# Nanobody substitutions against a Campylobacter phosphopantetheinyl transferase family protein

The site on this Campylobacter phosphopantetheinyl transferase family protein posed a mixed chemical problem. It spanned helices, strands and loops, with hydrophobic side chains lying among polar and charged ones, and a single 124-residue nanobody (VHH) had to accommodate them all. All structures and binding effects described here were predicted by computation, and none was measured.

Target sequence: MPKFALFITTKALHSFNLYKSDKRRLKKYPNLKYQSGFLLSRSLKWQFKLKDKICISHKKDICVIARSKRKIGIDIEELKERNFGAVMDFCFSNDEKNLVKNADDKLLAFYQIYTTKEAFIKLQNLGFSHLQSVNFNAILNRMKTKHITYKNFLITIVYKGK

Starting nanobody: QVQLQESGGGLVQAGGSLRLSCTTSGFTLRSYWMSWFRQAPGEEREFVGEILWVIGVTRYADSVKGRFTISRDNAKNTFYLQMNSLKTEDTAVYYCAREAEVTRYLVTFKYDPWGQGTQVTVSS

In silico complex, binder last:
Amino acid sequence: MPKFALFITTKALHSFNLYKSDKRRLKKYPNLKYQSGFLLSRSLKWQFKLKDKICISHKKDICVIARSKRKIGIDIEELKERNFGAVMDFCFSNDEKNLVKNADDKLLAFYQIYTTKEAFIKLQNLGFSHLQSVNFNAILNRMKTKHITYKNFLITIVYKGK
Amino acid sequence: QVQLQESGGGLVQAGGSLRLSCTTSGFTLRSYWMSWFRQAPGEEREFVGEILWVIGVTRYADSVKGRFTISRDNAKNTFYLQMNSLKTEDTAVYYCAREAEVTRYLVTFKYDPWGQGTQVTVSS
Repeated sequence: MPKFALFITTKALHSFNLYKSDKRRLKKYPNLKYQSGFLLSRSLKWQFKLKDKICISHKKDICVIARSKRKIGIDIEELKERNFGAVMDFCFSNDEKNLVKNADDKLLAFYQIYTTKEAFIKLQNLGFSHLQSVNFNAILNRMKTKHITYKNFLITIVYKGK
Repeated sequence: QVQLQESGGGLVQAGGSLRLSCTTSGFTLRSYWMSWFRQAPGEEREFVGEILWVIGVTRYADSVKGRFTISRDNAKNTFYLQMNSLKTEDTAVYYCAREAEVTRYLVTFKYDPWGQGTQVTVSS
């Protein structure tokens, strides 16, 4: 029995309807109709009838939605070079920095840790400022994780086991 | 196509050690948890341990914690199960496995592929 369902898209449907809550949001923020993240996610929601019990993440032209009866978090990031040192100084604990330093593939290690923390923050309904307060190894002690490479992106799902 | 092959099984005395190998062929192990399972006759497959390949973080079943160690060698596309302080209860066929790939619309928590298994027999 699957613990969650994962939905991925890179293209919005030519036409799709919106759920009532999304119609209200579009009325409040009309420019969302031009945002690719909004178009992709709401197209996907309509296509697969994903009204609730979901977590959404998008990056560039890719949107992912995880659906589960239990709490779930999802994050997607592009696997690209950046100033990891600066980001880690701001967002990672020393033990997390050491995990990256000791990995053969430091870029992938950084993103596995980063997306796990982000996915967990979404699962807990916390803000971005909580990246320093959550710890990768602590998350792994409490939660199940799944990492998926899709094109040049990393998708991470954090979910509760049975 | 990705394939897994176990090796290193055999007969060993209680208290002894063995190292199992799981060699992969085909596509990458970069983002996957890689796992060891075992199955004694008449029993269901039992989780033994896992490694998150890139980072090297490991997890173990309570029954083997402190006695078994998982490691990997990127250059050889191989990961290992070092089994120390073996007990007769550790007698089983040992399998390596990868978490199944995600399809576009469905996620399963099945393992695919599985290796064919290697027998470990611990005599008293």

Numbering runs sequentially along each chain and follows no antibody scheme. In the starting model, the binder's CDR2 lay mainly against the target's helices, CDR1 formed hydrogen bonds to target Thr145 and Thr149, and CDR3 reached from target Lys146 to the target's N-terminal segment. Each variant was made from, and compared with, the best design up to that point, called the working design. All substitutions were in the binder.

## I55V

The CDR2 substitution I55V scored about level with the starting design and was not kept. Binder Ile55 sat among target Leu99, Ala109, Gln112, Ile113 and Phe136, a largely hydrophobic helical patch. Valine, one carbon smaller, retained all these neighbours except Ile113, apparently enough to serve equally well.

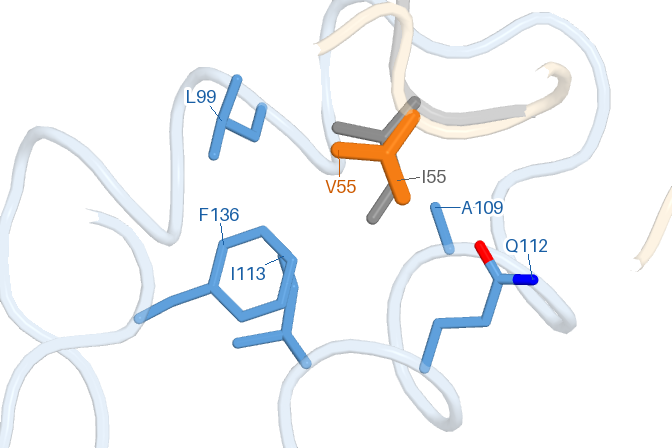
I55V, with the old side chain in gray, the new one in orange, and target Leu99, Ala109, Gln112, Ile113 and Phe136 in blue. Here and below, any dashes link polar atoms that lie close in one sampled model; a bond that most other predictions lack is treated as absent in the text.

## F109D

In CDR3, F109D scored neither above nor below the working design, which stayed unchanged. Binder Phe109 had rested against target Pro2, Lys3, Phe4 and Tyr159. Aspartate kept contact with Lys3 and Tyr159 and formed a hydrogen bond to the latter. Binder Val107 gained backbone hydrogen bonds with target Lys3 and Phe4, while the backbone of binder Ala100 lost its bond to target Lys146. The gains and losses may have cancelled.

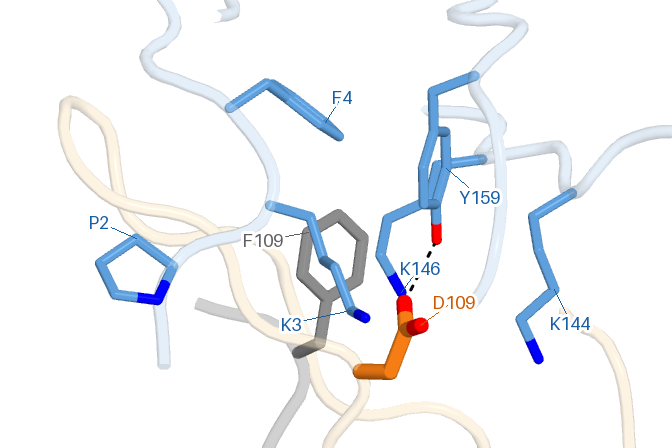
F109D beside target Pro2, Lys3, Phe4, Lys144, Lys146 and Tyr159.

## F109L

F109L also scored on a par with the working design, so phenylalanine remained. Leucine made no lasting contact with the target. Elsewhere, binder Trp33 gained a hydrogen bond to the backbone of target Thr145, and binder Ile55 lost touch with target Gln112. The result suggested that the aromatic packing at position 109 contributed little.

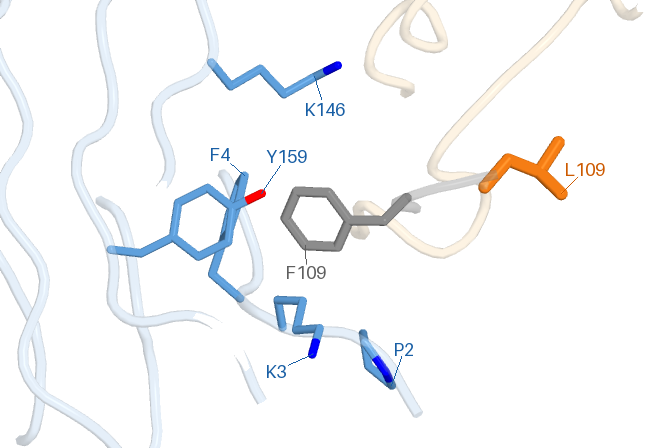
F109L with target Pro2, Lys3, Phe4, Lys146 and Tyr159.

## S31N

S31N, in CDR1, scored above the working design and was carried forward. Like serine, asparagine formed a hydrogen bond to target Thr149, but it also lay against target His147. Two more hydrogen bonds appeared, from the backbone of binder Arg30 to target Gln112 and from binder Trp33 to the backbone of target Thr145. The longer amide side chain probably engaged more of the strand while preserving the original polar contact.

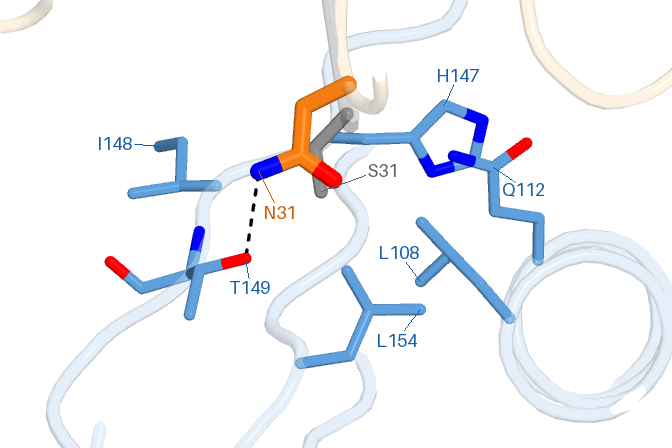
S31N near target Gln112, His147, Ile148 and Thr149.

## N31D and Y105L

The variant combining N31D in CDR1 with Y105L in CDR3 scored below the working design and was dropped. Binder Asn31 had contacted target His147 and Thr149, and binder Tyr105 had leaned on target Phe7 and Phe48. The variant could not be placed reliably on the target, so no new contacts could be read, and neither substitution could be blamed alone.

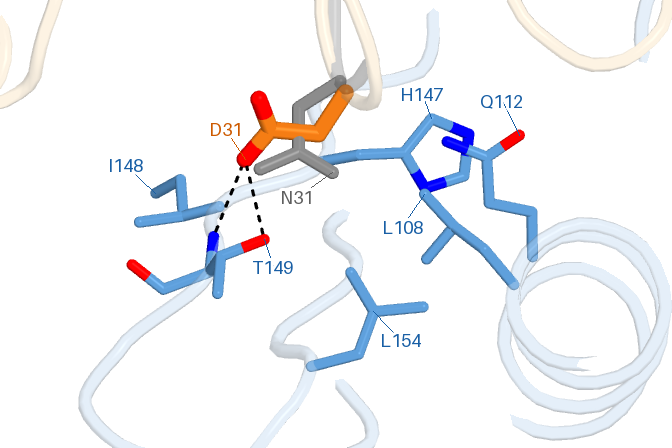
N31D with target Gln112, His147, Ile148 and Thr149.

## Y105G

With Y105G, the nanobody scored above the working design and replaced it. The tyrosine's contacts with target Phe7 and Phe48 gave way to a main-chain hydrogen bond between binder Gly105 and target Leu6, while binder Arg30 lost its bond to target Gln112. Glycine permits backbone angles that other residues disfavor, which may have let CDR3 pair with the target strand.

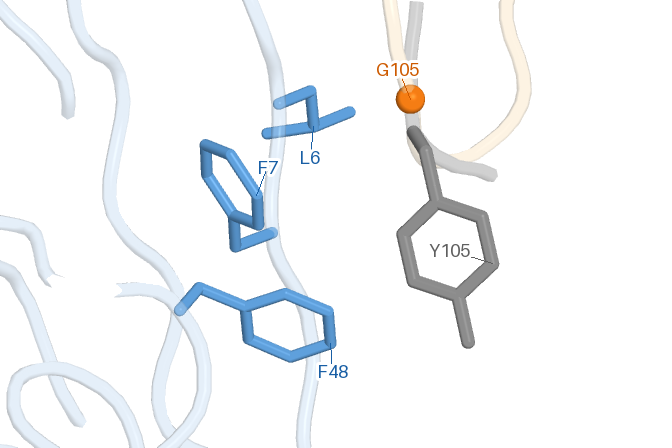
Y105G alongside target Leu6, Phe7 and Phe48.

## I55F

I55F scored below the working design, which now carried Asn31 and Gly105, and was set aside. Phenylalanine touched target Leu99, Ala109, Ile113 and Phe136, as isoleucine had, and added Gln112. However, binder Leu52 came away from target His147, and binder Val57 from target Leu99. The ring was probably too bulky to fit without displacing its CDR2 neighbours.

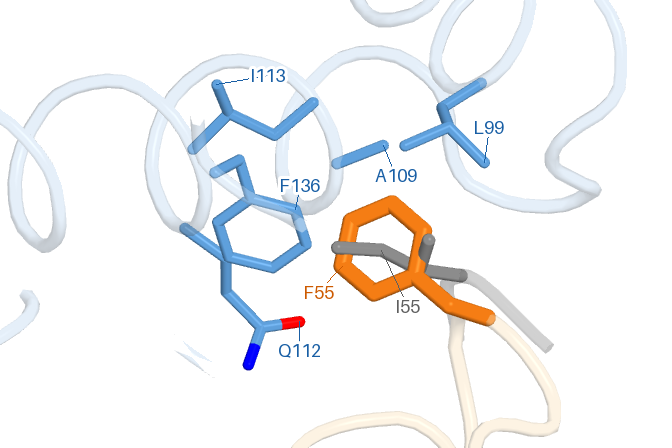
I55F among target Leu99, Ala109, Gln112, Ile113 and Phe136.

## E99R

The CDR3 charge reversal E99R scored far below the working design. Binder Glu99 had lain against target Lys146 and formed a salt bridge with it, whereas the arginine variant had no dependable modelled position on the target. Replacing an attraction with repulsion between two positive groups was the likely cause. Glu99 was retained.

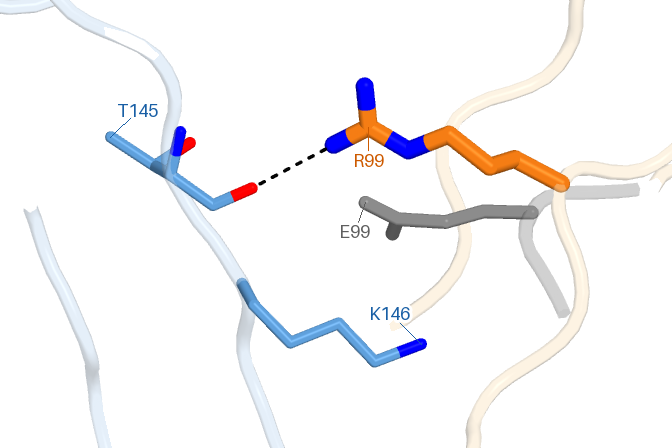
E99R next to target Thr145 and Lys146.

## T108G

T108G, also in CDR3, scored much the same as the working design and was not adopted. Threonine only grazed target Met1 and Pro2, and glycine was similarly peripheral to Pro2 and Lys3. Binder Arg30 lost its contact with target Leu108 at no evident cost. The side chain at position 108 seemed to matter little here.

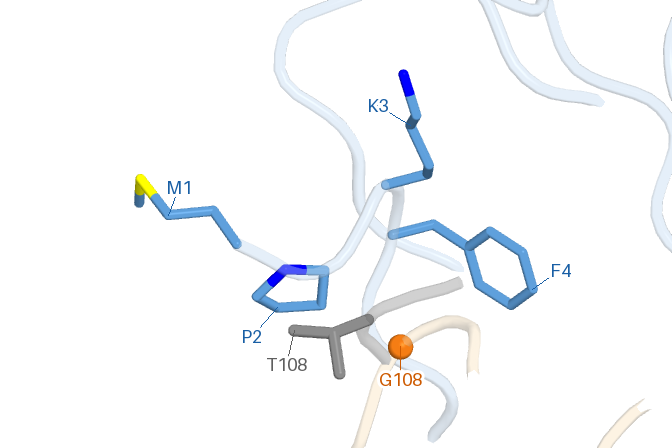
T108G with target Met1, Pro2, Lys3 and Phe4.

## V102E

The V102E variant scored roughly even with the working design, leaving valine in place. In CDR3, binder Val102 had packed against target Lys146 and Ile148, which glutamate merely brushed. Binder Glu99 also lost its packing against that lysine. The added acid formed no new salt bridge, and the contacts did not explain why the looser fit was tolerated.

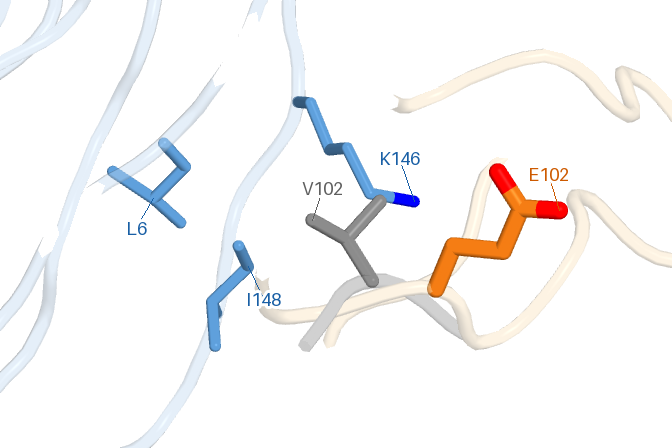
V102E near target Leu6, Lys146 and Ile148.

## N31S and V102L

Together, N31S and V102L scored below the working design, and neither was kept. Binder Ser31 preserved the hydrogen bond to target Thr149 and bonded through its backbone to target Gln112, but lacked asparagine's bond to the backbone of target His147. Binder Leu102 left target Lys146 and Ile148 and only skimmed Ile8.

The nanobody also shifted on the target. Binder Leu52, Leu106 and Phe109 gained contacts with target Gln112, Phe7 and Ile148, respectively, while binder Val57 left target Leu99. The main-chain bonds from binder Gly105 and Val107 to target Leu6 and Phe4 disappeared. Losing that pairing may have outweighed the new packing, though the effects of the two substitutions could not be separated.

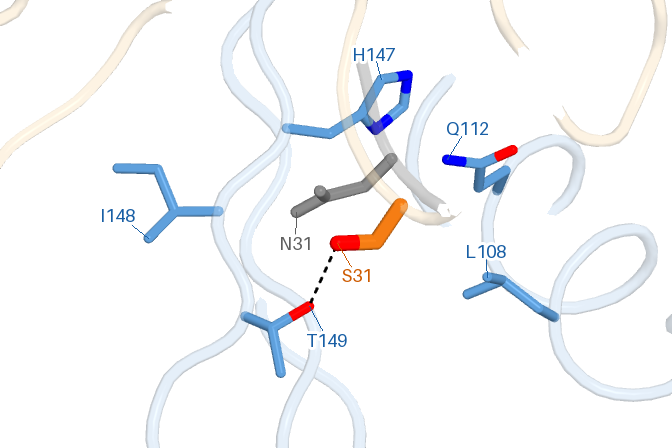
N31S beside target Leu108, Gln112, His147, Ile148 and Thr149.

## E101Q

E101Q scored below the working design and was discarded. Binder Glu101, in CDR3, had no persistent target contact, whereas glutamine settled against target Ile148. Binder Leu106 and Phe109 again picked up target Phe7 and Ile148. Meanwhile, binder Ala100 and Val102 lost their contacts with target Lys146, and binder Gly105 lost its bond to target Leu6. Glutamate may therefore have helped indirectly, by favoring a loop shape that supported those interactions.

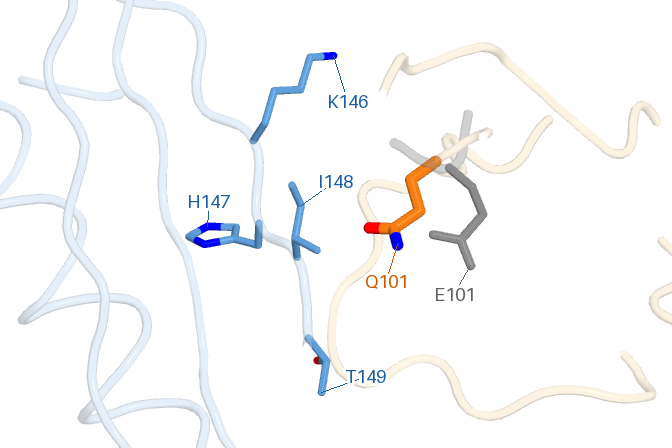
E101Q with target Lys146, His147, Ile148 and Thr149.

## I55E

Back in CDR2, I55E scored far below the working design and was rejected. Glutamate contacted target Ala109, Gln112 and Phe136 but lost isoleucine's contacts with Leu99 and Ile113. Binder Leu52 gained target Phe136, and CDR3 showed the same gains and losses around Ala100, Val102, Gly105, Leu106 and Phe109 as with E101Q. Stripping water from a carboxylate in a hydrophobic patch, with no positive partner, probably accounted for much of the penalty.

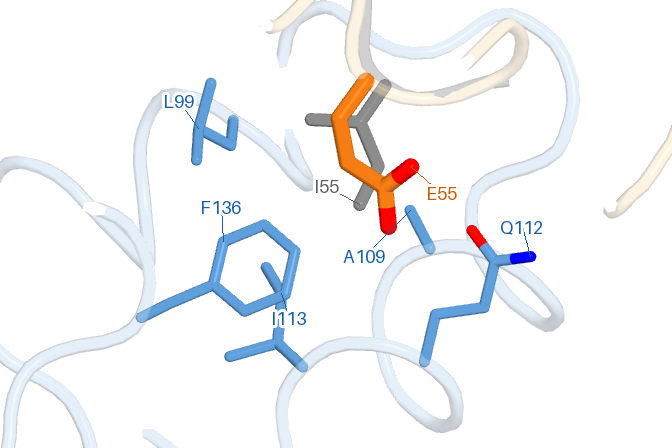
I55E amid target Leu99, Ala109, Gln112, Ile113 and Phe136.

## F109D with Asn31 and Gly105 present

This time F109D scored far above the working design and was carried forward. Phenylalanine had contacted target Lys3, Phe4 and Tyr159. Aspartate lay against target Lys3, Lys144 and Tyr159, forming a salt bridge with Lys3 and a hydrogen bond to Tyr159. Binder Arg30 and Asn31 gained hydrogen bonds to target Gln112, and binder Val107 gained packing against target Lys146 as binder Glu99 lost it.

A carboxylate suited this lysine-rich corner, yet the same substitution had made no difference, and no salt bridge, in the starting design. Its value thus depended on Asn31, Gly105 or both. One possibility was that nearby Gly105 let CDR3 present the acid more favorably.

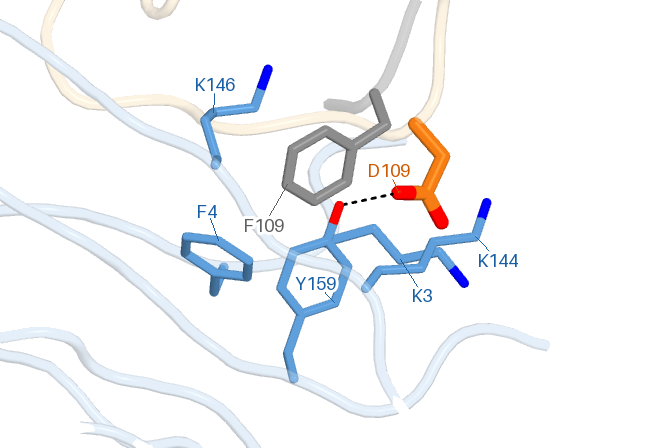
F109D alongside target Lys3, Phe4, Lys144, Lys146 and Tyr159.

## G105M

G105M scored below the new working design, so glycine stayed. Methionine made only glancing contact with target Phe4, Ala5 and Leu6, and the main-chain bond to Leu6 was lost, as was the bond from binder Ala100 to target Lys146. As with tyrosine earlier, a large side chain here appeared to hinder backbone pairing.

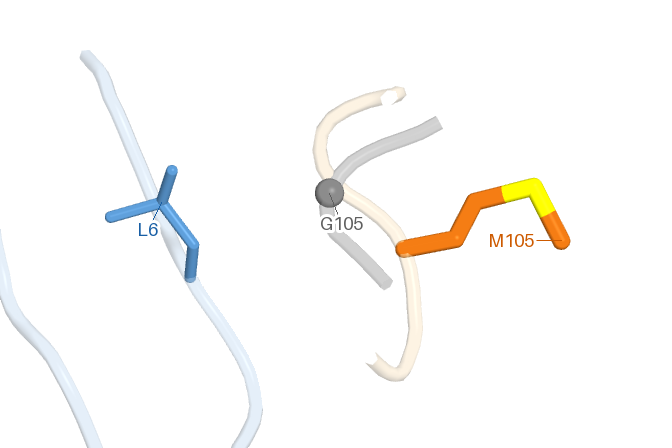
G105M next to target Leu6.

## V54I

The CDR2 substitution V54I scored level with the working design and was not retained. Binder Val54 rested on target Leu108 and Ala109, and isoleucine additionally reached target Asp105. There seemed to be room for the extra carbon, but a nonpolar contact with a charged loop residue probably offered little.

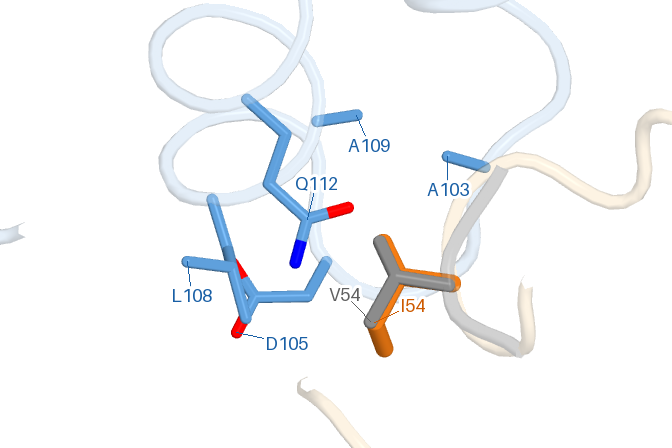
V54I with target Ala103, Asp105, Leu108, Ala109 and Gln112.

## I55V and R104L

Pairing I55V in CDR2 with R104L in CDR3 gave a variant that scored above the working design, and both substitutions were kept. Binder Val55 held isoleucine's contacts with target Leu99, Ala109, Ile113 and Phe136 and added Gln112. Binder Arg104 had lacked a stable partner, whereas leucine nestled against target Leu6 and Ile8. Binder Asp109 gained salt bridges with target Lys144 and Lys146, while binder Ala100 lost its bond to Lys146.

The new hydrophobic contact on the strand was a plausible contributor, since I55V alone had been neutral. That comparison came from a different background, however, so the gain could be assigned only to the pair.

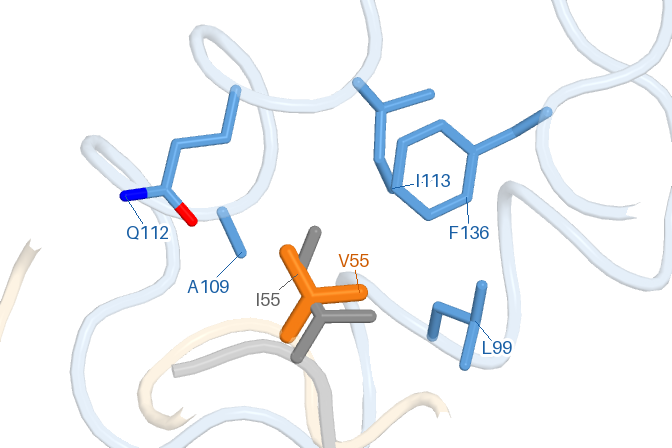
I55V surrounded by target Leu99, Ala109, Gln112, Ile113 and Phe136.

## S31N, I55V, R104L, Y105G and F109D combined

The best design of the series carried these five substitutions. It scored far above the starting nanobody, and its interface was predicted with confidence.

Final nanobody: QVQLQESGGGLVQAGGSLRLSCTTSGFTLRNYWMSWFRQAPGEEREFVGEILWVVGVTRYADSVKGRFTISRDNAKNTFYLQMNSLKTEDTAVYYCAREAEVTLGLVTDKYDPWGQGTQVTVSS

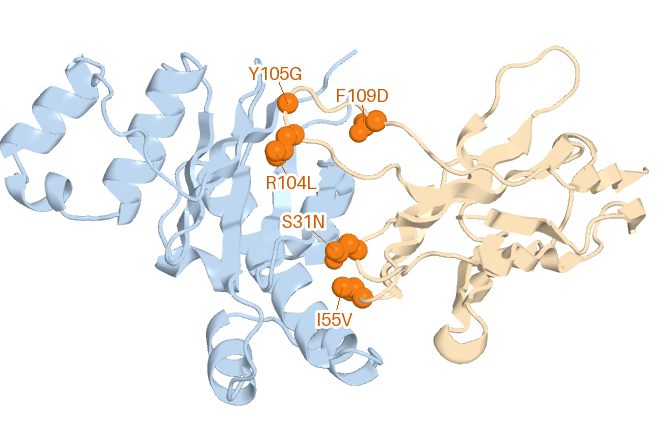
The whole final complex, with the target in pale blue, the binder in pale orange and the side chains that differ from the start as orange spheres.

## What the predictions favored

On the target's helices, the predictions favored a compact, branched hydrophobic residue, valine or isoleucine, at binder position 55, flanked by nonpolar residues at 54 and 57. In CDR1 they preferred asparagine to serine at 31, facing target His147 and Thr149. Binder Trp33, Leu52, Arg59 and Asn74 also contacted the target but were never varied.

Near target Lys3, Lys144 and Lys146, the models favored acids on the binder: glutamate at 99 and, with Asn31 and Gly105 present, aspartate at 109. Along the target's N-terminal segment they favored backbone pairing through binder Gly105 and Val107, accompanied in the best design by Leu104 against target Leu6 and Ile8.

The binder changes to avoid, by these predictions, were an aromatic ring or an acid at 55, a positive charge at 99, a bulky side chain at 105, and replacing Glu101 with its neutral amide, even though that glutamate had no lasting contact with the target.